# Replacing residues in a minibinder against a Streptomyces TIR domain

The target is a TIR domain-containing protein from Streptomyces, possibly just one domain of it: MHEIFVNYRTKGGKELAYLCDRALTSRFGPDAVFLARRSIGLGSDYAETLLRAARHCQALLVLISEEWLEAPDRNDPGGRALDDPEDWVRREIEEALAAEALVVPVFTGRKVEQLPPGRLPRSIAALATRQYIRLELSRFDYDMEQLANRLTRQLPGLAMLDAIHARAGVSVSPREPVGCSDDRTRRRPGAARHHRTA

The starting design is an 82-residue minibinder: SRRLERLIASLYRVFDRILEEILEESKDDPEEYRRLEETIRRLSRASSLEEKKRIAEASGFERFQEAFAIFEEFRPAVLAAL

A model of the two together, with the target as the first chain:
């Protein structure tokens, strides 16, 4: 089960989605992040997996590029993707909202200022009123750090993962380092990493 | 509340995942691996949070103790809902 689900539309959102996945995985571990891969053509068997992941995530990050709102339906270019009830981006948002996950709009385009609730399907209109954050490629490291910090303040599981990774950087290991590049603490044989119980 | 129940379940799942990560970090040290595995087994059999706390504190694995201490920092809000 993944704490963070990265929801994105391939056109306009794929590159930033992969960067987010890499950054969040680096901070929280590979098991904390789910990245939906719609381009691999997974059939109906993957449908239940995707919806289950969206339903059980703690945070759904909705990457909203300039093209997101008006993205055309892949099977009907005259229609809008968001108006198709079978659109995966829409269905994932619907599942996360219904499950009361933390749904976070992430505006990735400089010209995207707000979502007009009247332009959203009724089932996801709540997205327009959620607290949001901006994530710009030109300052990706800073914006990504702010996003991750805010997530840890709202999601105890992410805060635990964050603290464990930071402790690995200061740990004392007997033979094997715990996989952190900043390990300046002593190593055991049998030495415990120093820590305080609350 | 439904949201609080989700946070509780997530907290326990993440804690179990952290314990598995700590165990896997020891796989090249068979003696430490066996000790950690036994400690995790004792935690899974413990029927109360107080017993789990004693097992974690007595384990001698600092990283294990720190993981439990962090877990306990977030637990009070969860327990208040129960």
């Amino acid at each position: 089960m993944h704490e963070i689900f990265v929801n994105y539309r391939t056109k306009g959102g794929k590159e930033l989605a992969y960067l987010c996945d890499r950054a969040l995985t680096s901070r929280f571990g590979p098991d904390a992040v789910f990245l939906a891969r719609r381009s691999i053509g997974l059939g109906s068997d993957y449908a239940e997996t995707l919806l289950r992941a969206a339903r059980h995530c703690q945070a759904l990050l909705v990457l909203i590029s300039e093209e997101w709102l008006e993205a055309p339906d892949r099977n009907d270019p005259g229609g809008r993707a968001l108006d198709d009830p079978e659109d995966w981006v829409r269905r994932e948002i619907e599942e996360a909202l219904a499950a009361e996950a933390l749904v976070v709009p992430v505006f990735t385009g400089r010209k995207v200022e707000q979502l007009p609730p009247g332009r959203l399907p009724r089932s996801i209109a709540a997205l327009a009123t959620r607290q949001y954050i901006r994530l710009e490629l030109s300052r990706f490291d800073y914006d990504m750090e702010q996003l991750a910090n805010r997530l840890t303040r709202q999601l105890p599981g992410l805060a635990m993962l964050d603290a464990i990774h930071a402790r690995a950087g200061v740990s004392v290991s007997p033979r094997e380092p715990v996989g952190c590049s900043d390990d300046r603490t002593r190593r055991r044989p049998g030495a415990a990493r120093h820590h305080r119980t609350a | 509340s439904r949201r609080l129940e989700r946070l509780i379940a997530s907290l326990y799942r993440v804690f179990d995942r952290i314990l598995e990560e700590i165990l896997e970090e020891s796989k090249d040290d068979p003696e430490e691996y066996r000790r950690l595995e036994e400690t995790i087994r004792r935690l899974s059999r413990a029927s109360s949070l107080e017993e789990k706390k004693r097992i974690a504190e007595a384990s001698g694995f600092e990283r294990f103790q720190e993981a439990f201490a962090i877990f306990e920092e977030f637990r009070p809000a969860v327990l208040a809902a129960l």

The binder meets the target with helices 1 and 4. On helix 1, R3 and R6 hydrogen bond to the target's backbone, while S10 and R17 engage the target's E3. The binder's L11, V14 and I18, joined by I70, F71 and F74 from helix 4, cover a largely nonpolar target helix running from P156 to I164.

Binding has not been measured; every structure and outcome here is computed. Each trial alters the template, meaning the best design so far, and is compared with it.

## Trial 1: E66->R

The binder's E66, on helix 4, only grazes the target's R167. Is the E66->R variant expected to bind less or more avidly than the template?

Prediction: Less avidly. The variant has no reliable placement on the target, and the faint original contact does not explain why.

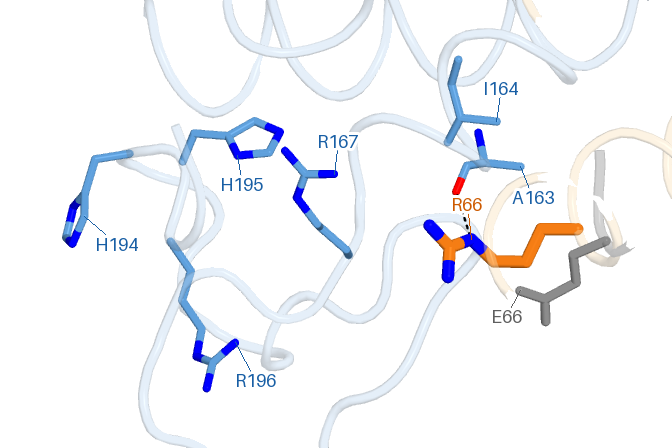
E66->R near the target's A163, I164 and R167, with the old side chain gray, the new one orange and target residues blue. In every panel, a dashed line is a polar contact in that particular model; the text counts only contacts that most of the models share.

## Trial 2: R13->W

The binder's R13, on helix 1, brushes the target's M1, E3, H56 and Q58. Is the interaction likely to be reinforced by R13->W?

Prediction: No, likely undermined. No dependable pose emerges. A bulky, uncharged ring may suit this polar patch less than a flexible arginine does.

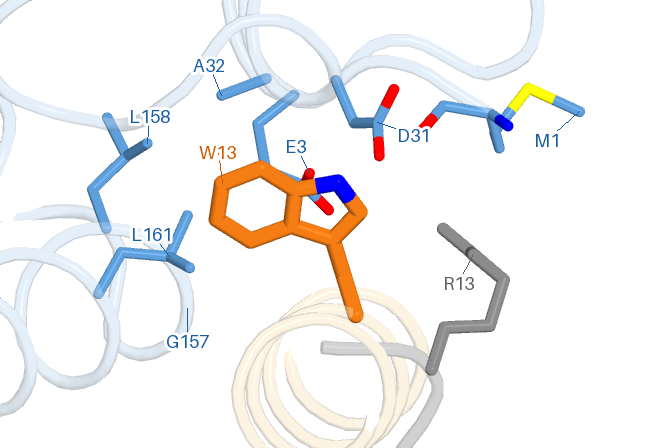
R13->W laid onto the earlier pose, near the target's M1, E3 and D31.

## Trial 3: R6->I

On helix 1, the binder's R6 hydrogen bonds to the backbone of the target's R55, C57 and A99, and rests against A99. How does R6->I fare against the template?

Prediction: It fares far worse, with its position on the target uncertain. Isoleucine's side chain cannot donate hydrogen bonds, so the replacement probably removes an anchor.

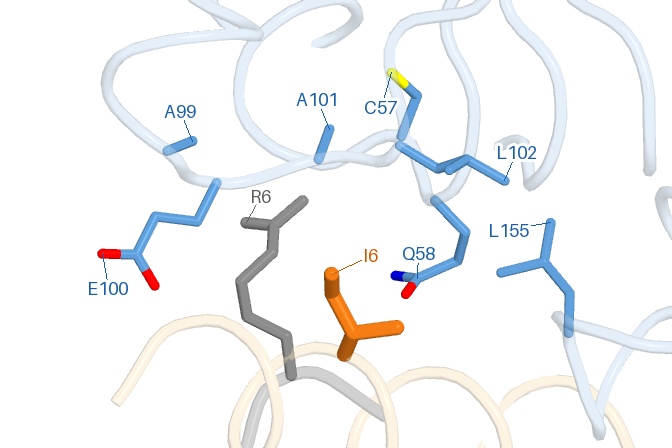
R6->I laid onto the earlier pose, near the target's C57, Q58 and A99.

## Trial 4: R63->W

The binder's R63, on helix 4, lightly touches the target's I164 and A168. Should R63->W bind less or more avidly in the model?

Prediction: Less avidly, and without a trustworthy pose. Arginine's flexibility or charge may matter at this edge, though such light contacts offer little evidence.

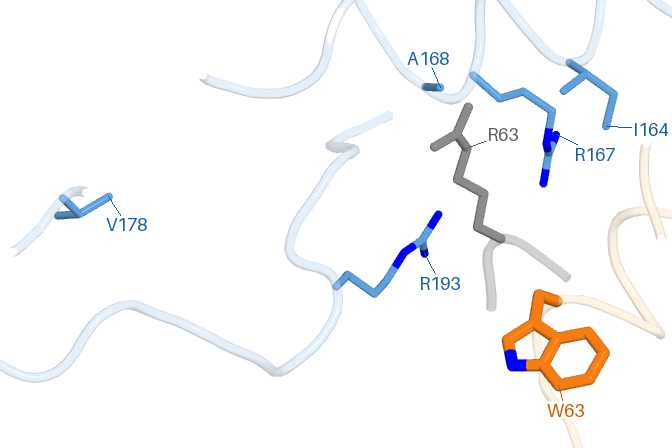
R63->W near the target's I164, R167 and A168.

## Trial 5: E62->P + E66->V + A67->V

On binder helix 4, E62 has no lasting target contact, E66 skims the target's R167 and A67 skims its I164. Are these replacements likely to reinforce the interaction?

Prediction: No, likely greatly undermined. The variant finds no convincing pose. Proline and valine both tend to disfavor helices and may unsettle this one, but no single replacement can be blamed.

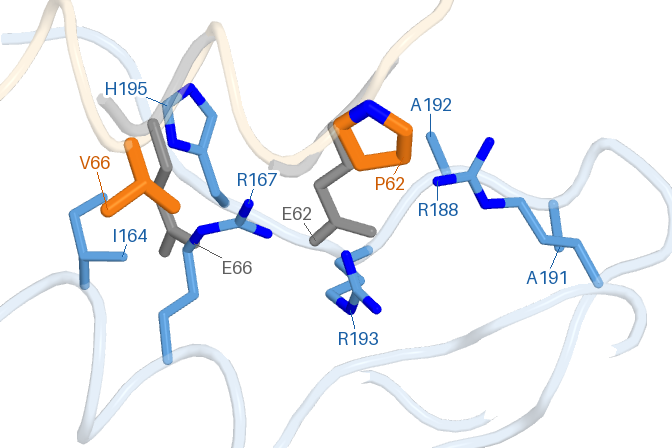
E62->P + E66->V laid onto the earlier pose, near the target's I164 and R167.

## Trial 6: P76->L

The binder's P76 lies in helix 4 and makes no steady contact with the target. How does P76->L compare with the template?

Prediction: It fares far better and becomes the template. L76 also stays clear of the target, but the pose shifts: the binder's E21 now hydrogen bonds to the target's H165, and A67 settles against its I164. Leucine restores the backbone NH that proline lacks, so it may steady the helix that presents I70, F71 and F74.

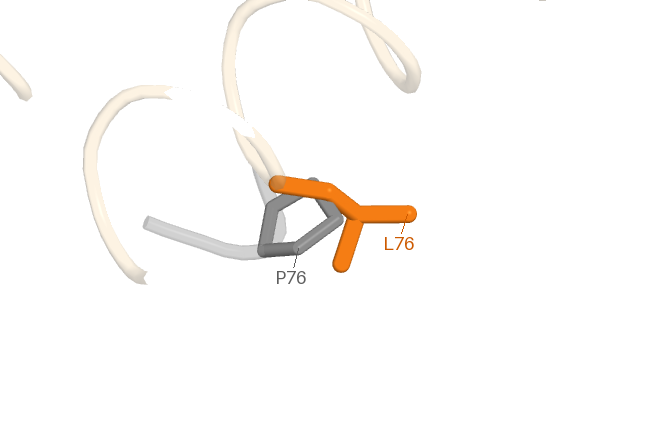
P76->L with the old binder laid onto the new pose and no target residue close enough to draw.

## Trial 7: L7->R

The binder's L7, on helix 1, lies against the target's P156. Is L7->R predicted to bind less or more avidly?

Prediction: About equally avidly, so the template stays. R7 keeps the P156 contact and adds a hydrogen bond to the target's Q154 backbone. Its long stem probably stands in for leucine, while the new bond may only repay the cost of leaving water.

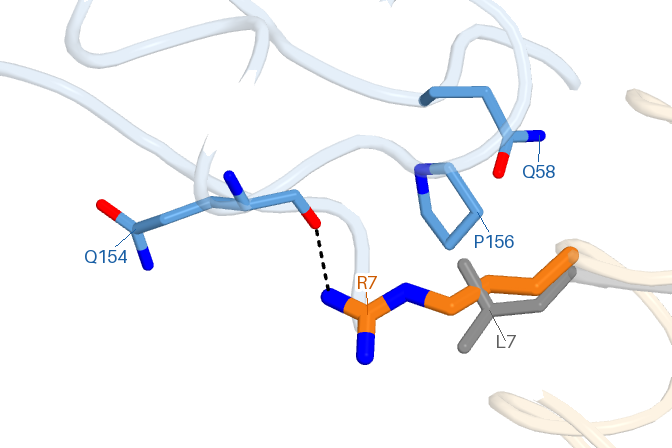
L7->R beside the target's Q58, Q154 and P156.

## Trial 8: R63->L

In the current template, the binder's R63 rests on the target's A168. Is R63->L likely to reinforce the interaction?

Prediction: No, likely undermined. L63 still meets A168. Elsewhere, the binder's R2 reaches the target's A99 and S10 bonds to its E3, but the binder's E20 nears the like-charged target D31. That repulsion may contribute, and with tryptophan also losing, position 63 seems to prefer arginine to a hydrophobic residue.

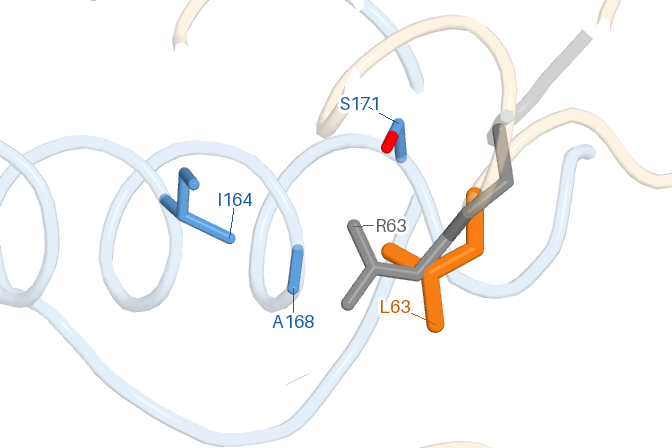
R63->L near the target's I164, A168 and S171.

## Trial 9: E20->Y

The binder's E20, on helix 1, has no persistent target contact. How does E20->Y fare against the template?

Prediction: It fares about equally and is not kept. Y20 finds no steady partner either, which probably explains the indifference.

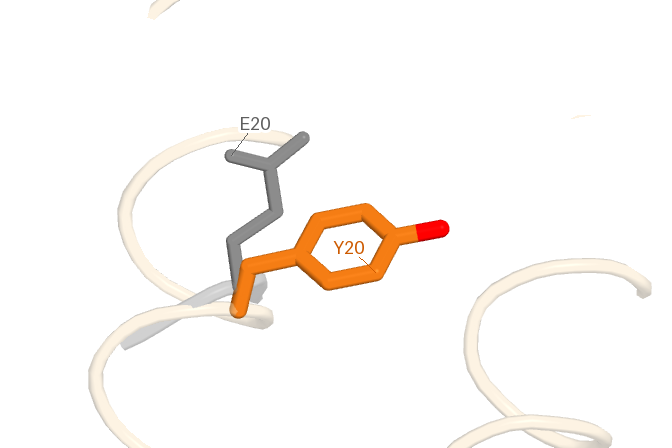
E20->Y with the old binder laid onto the new pose and no target residue within drawing range.

## Trial 10: R17->V + A67->S + F74->N

The binder's R17 forms a salt bridge with the target's E3, hydrogen bonds to its M1 and D31 backbone, and leans on D31. On helix 4, A67 meets the target's I164, and F74 covers its A159, M160 and A163. Is this variant expected to bind less or more avidly?

Prediction: Far less avidly. V17 only grazes D31, S67 grazes I164, and N74 grazes P156, A159 and M160. New contacts from the binder's R6, S10 and I18 do not compensate. Putting polar side chains against a nonpolar helix is a plausible cause, though the replacements are not separated here.

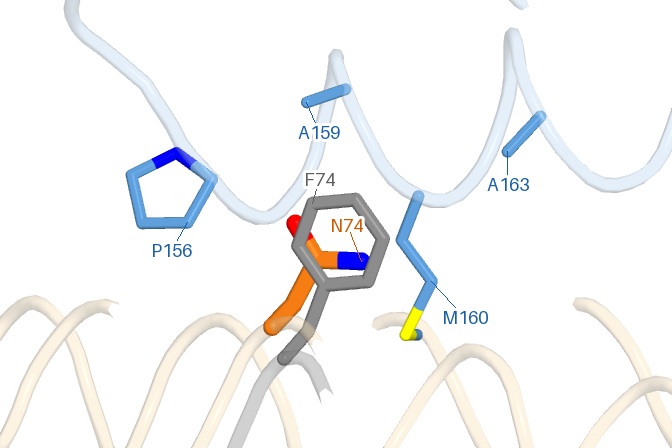
F74->N facing the target's P156, A159, M160 and A163.

## Trial 11: L7->Y

The binder's L7 still sits against the target's P156. Is L7->Y likely to reinforce the interaction?

Prediction: Yes, likely reinforced, and the variant becomes the template. Y7 keeps the P156 contact as the pose shifts. The binder's R2 gains a hydrogen bond to the target's A98 backbone, and R6 bonds to the A99 backbone and lies against that residue. Aromatic rings stack well on proline, which may seat this end of helix 1 better than leucine or arginine does.

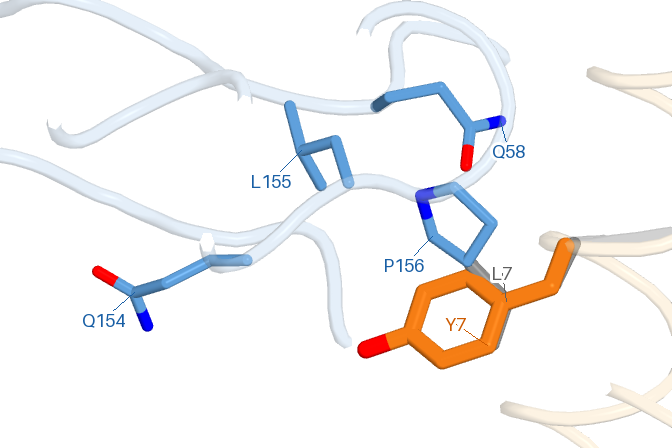
L7->Y beside the target's Q154, L155 and P156.

## Trial 12: R17->T

The binder's R17 retains its salt bridge to the target's E3 and its bonds to the M1 and D31 backbone. How does R17->T compare with the template?

Prediction: It fares about equally, so R17 stays. T17 merely brushes M1, but the pose shifts and the binder's S10 hydrogen bonds to E3, perhaps making up some of the loss. This suggests that losing R17 was not the main trouble in trial 10.

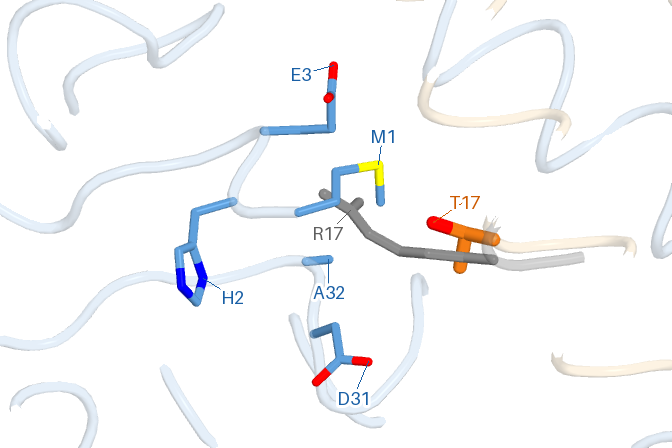
R17->T near the target's M1, E3 and D31.

## Trial 13: F71->N

The binder's F71, on helix 4, presses against the target's M160. Should F71->N bind less or more avidly in the model?

Prediction: Less avidly. N71 still reaches M160, but the pose shifts, breaking the bond from the binder's R6 backbone to the target's Q58 and parting the binder's E66 from the target's R167. A small polar amide probably supports methionine less well than an aromatic ring.

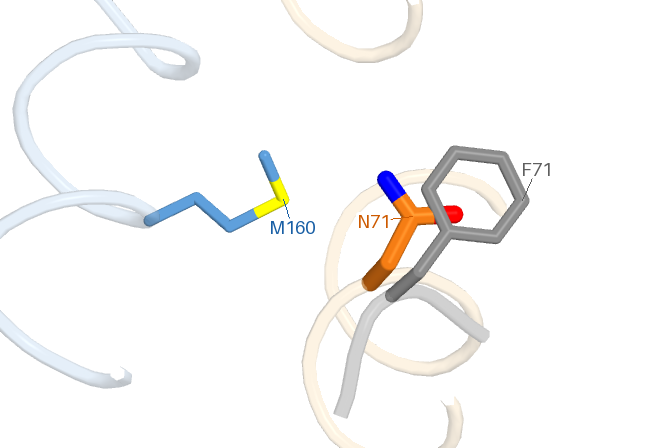
F71->N beside the target's M160.

## Trial 14: V14->I

The binder's V14, on helix 1, nestles among the target's E3, G157, M160 and L161. Is V14->I likely to reinforce the interaction?

Prediction: No, likely left as is, and V14 stays. I14 touches the same residues in a shifted pose, so the site seems to accept an extra carbon without rewarding it.

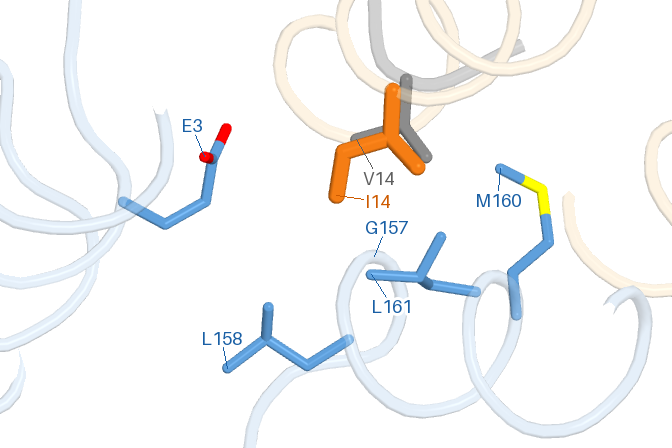
V14->I with the old binder laid onto the new pose, among the target's E3, G157, M160 and L161.

## Trial 15: R6->F + F15->Y + E21->I

On binder helix 1, R6 hydrogen bonds to the target's R55, C57 and A99 backbone, bonds through its own backbone to Q58, and rests on A99 and A101. F15 skims the target's M160, and E21 bonds to its H165. How does this variant fare against the template?

Prediction: It fares far worse. F6, Y15 and I21 only graze Q58, M160 and L161, respectively. As the pose shifts, the binder's I18 gains the target's M160, while A67 loses its I164. Given trial 3, the loss of R6's hydrogen bonds is the leading suspect, though the other replacements may contribute.

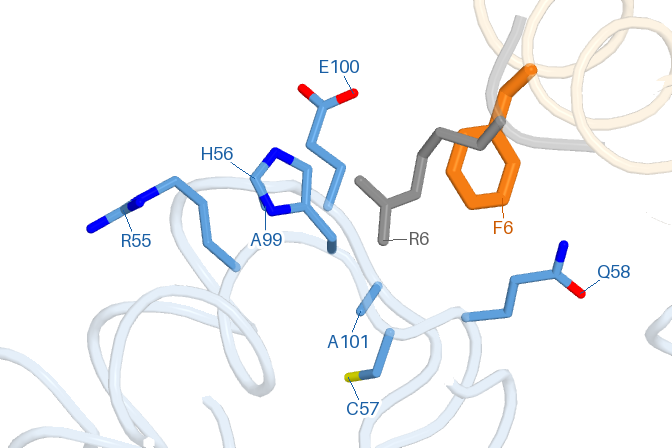
R6->F near the target's R55, C57, Q58 and A99.

## Trial 16: R6->F + Y7->L + R17->L

The binder's R6 grips the target's backbone at R55, C57 and A99, Y7 lies on its P156, and R17 pairs with its E3. Is this variant predicted to bind less or more avidly?

Prediction: Far less avidly, with no credible pose. It undoes the gain of trial 11 and removes both arginines. Earlier single replacements suggest that losing R6 costs more than losing R17.

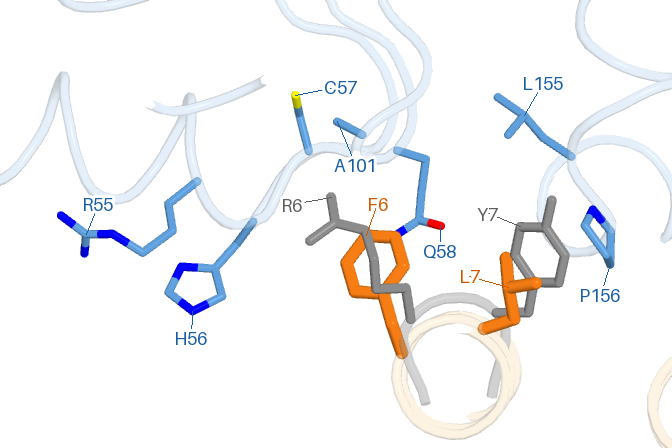
R6->F + Y7->L laid onto the earlier pose, near the target's R55, C57 and P156.

## Trial 17: E21->R + E66->K + F74->Y

The binder's E21 hydrogen bonds to the target's H165, E66 forms a salt bridge with its R167, and F74 covers its A159, M160 and A163. Are these replacements likely to reinforce the interaction?

Prediction: Yes, likely reinforced, giving a new template. R21 lies along the target's V170, S171 and V172 and hydrogen bonds to the backbone of S171, V172 and S173. K66 meets A168, and Y74 keeps phenylalanine's contacts. In the shifted pose, the binder's I18 and I22 reach V170 and S10 bonds to E3, while R63 leaves A168. Engaging the V170 loop may drive the gain, but no replacement can be credited alone.

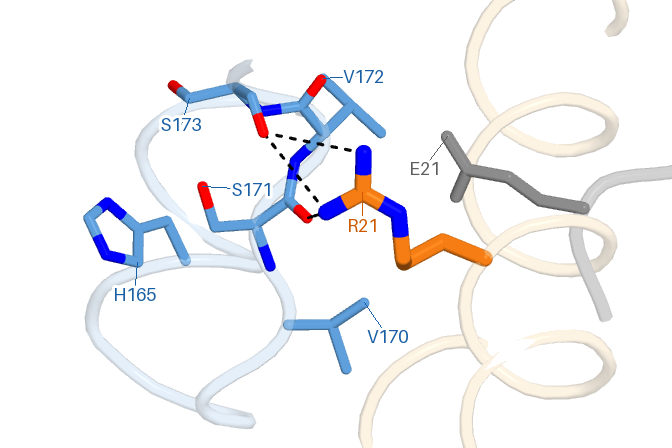
E21->R near the target's H165, V170, S171, V172 and S173.

## What the target wants from a binder

The best design carries L7->Y + E21->R + E66->K + F74->Y + P76->L. It has a confidently modelled interface and is predicted to bind far better than the start.

Its sequence is: SRRLERYIASLYRVFDRILERILEESKDDPEEYRRLEETIRRLSRASSLEEKKRIAEASGFERFQKAFAIFEEYRLAVLAAL

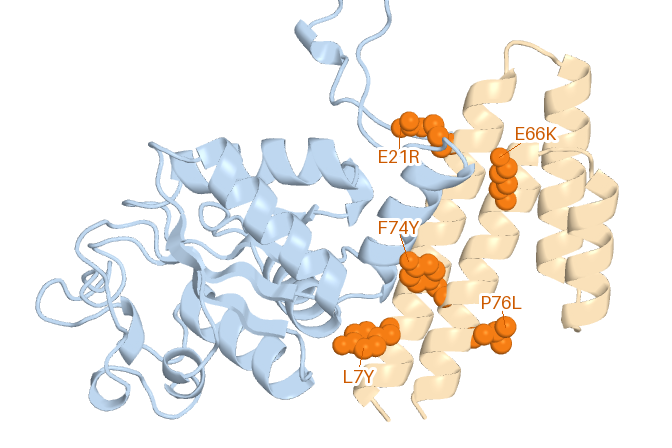
The final complex, with the target pale blue, the binder pale orange and side chains that differ from the start as orange spheres.

The predictions favor a nonpolar center over the target's P156 to I164 helix. That means an aromatic ring at binder position 7 against P156, valine or isoleucine at 14, and rings at 71 and probably 74 against M160. The binder's L11, I18, A67 and I70 complete this surface, though none is tested alone.

Around that center, they favor long side chains that donate hydrogen bonds. Binder R6, gripping the target's R55 and C57 backbone, has the strongest support, and R21 at the S171 to S173 loop succeeds as part of a combination. Arginine also beats the hydrophobic residues tried at 13 and 63, while 17 tolerates threonine and 20 tolerates tyrosine. Position 66 shows no simple charge rule, since arginine loses alone and lysine gains in company.

The predictions argue against hydrophobic replacements for R6, small polar residues facing M160, and proline in helix 4, even at a position that does not touch the target.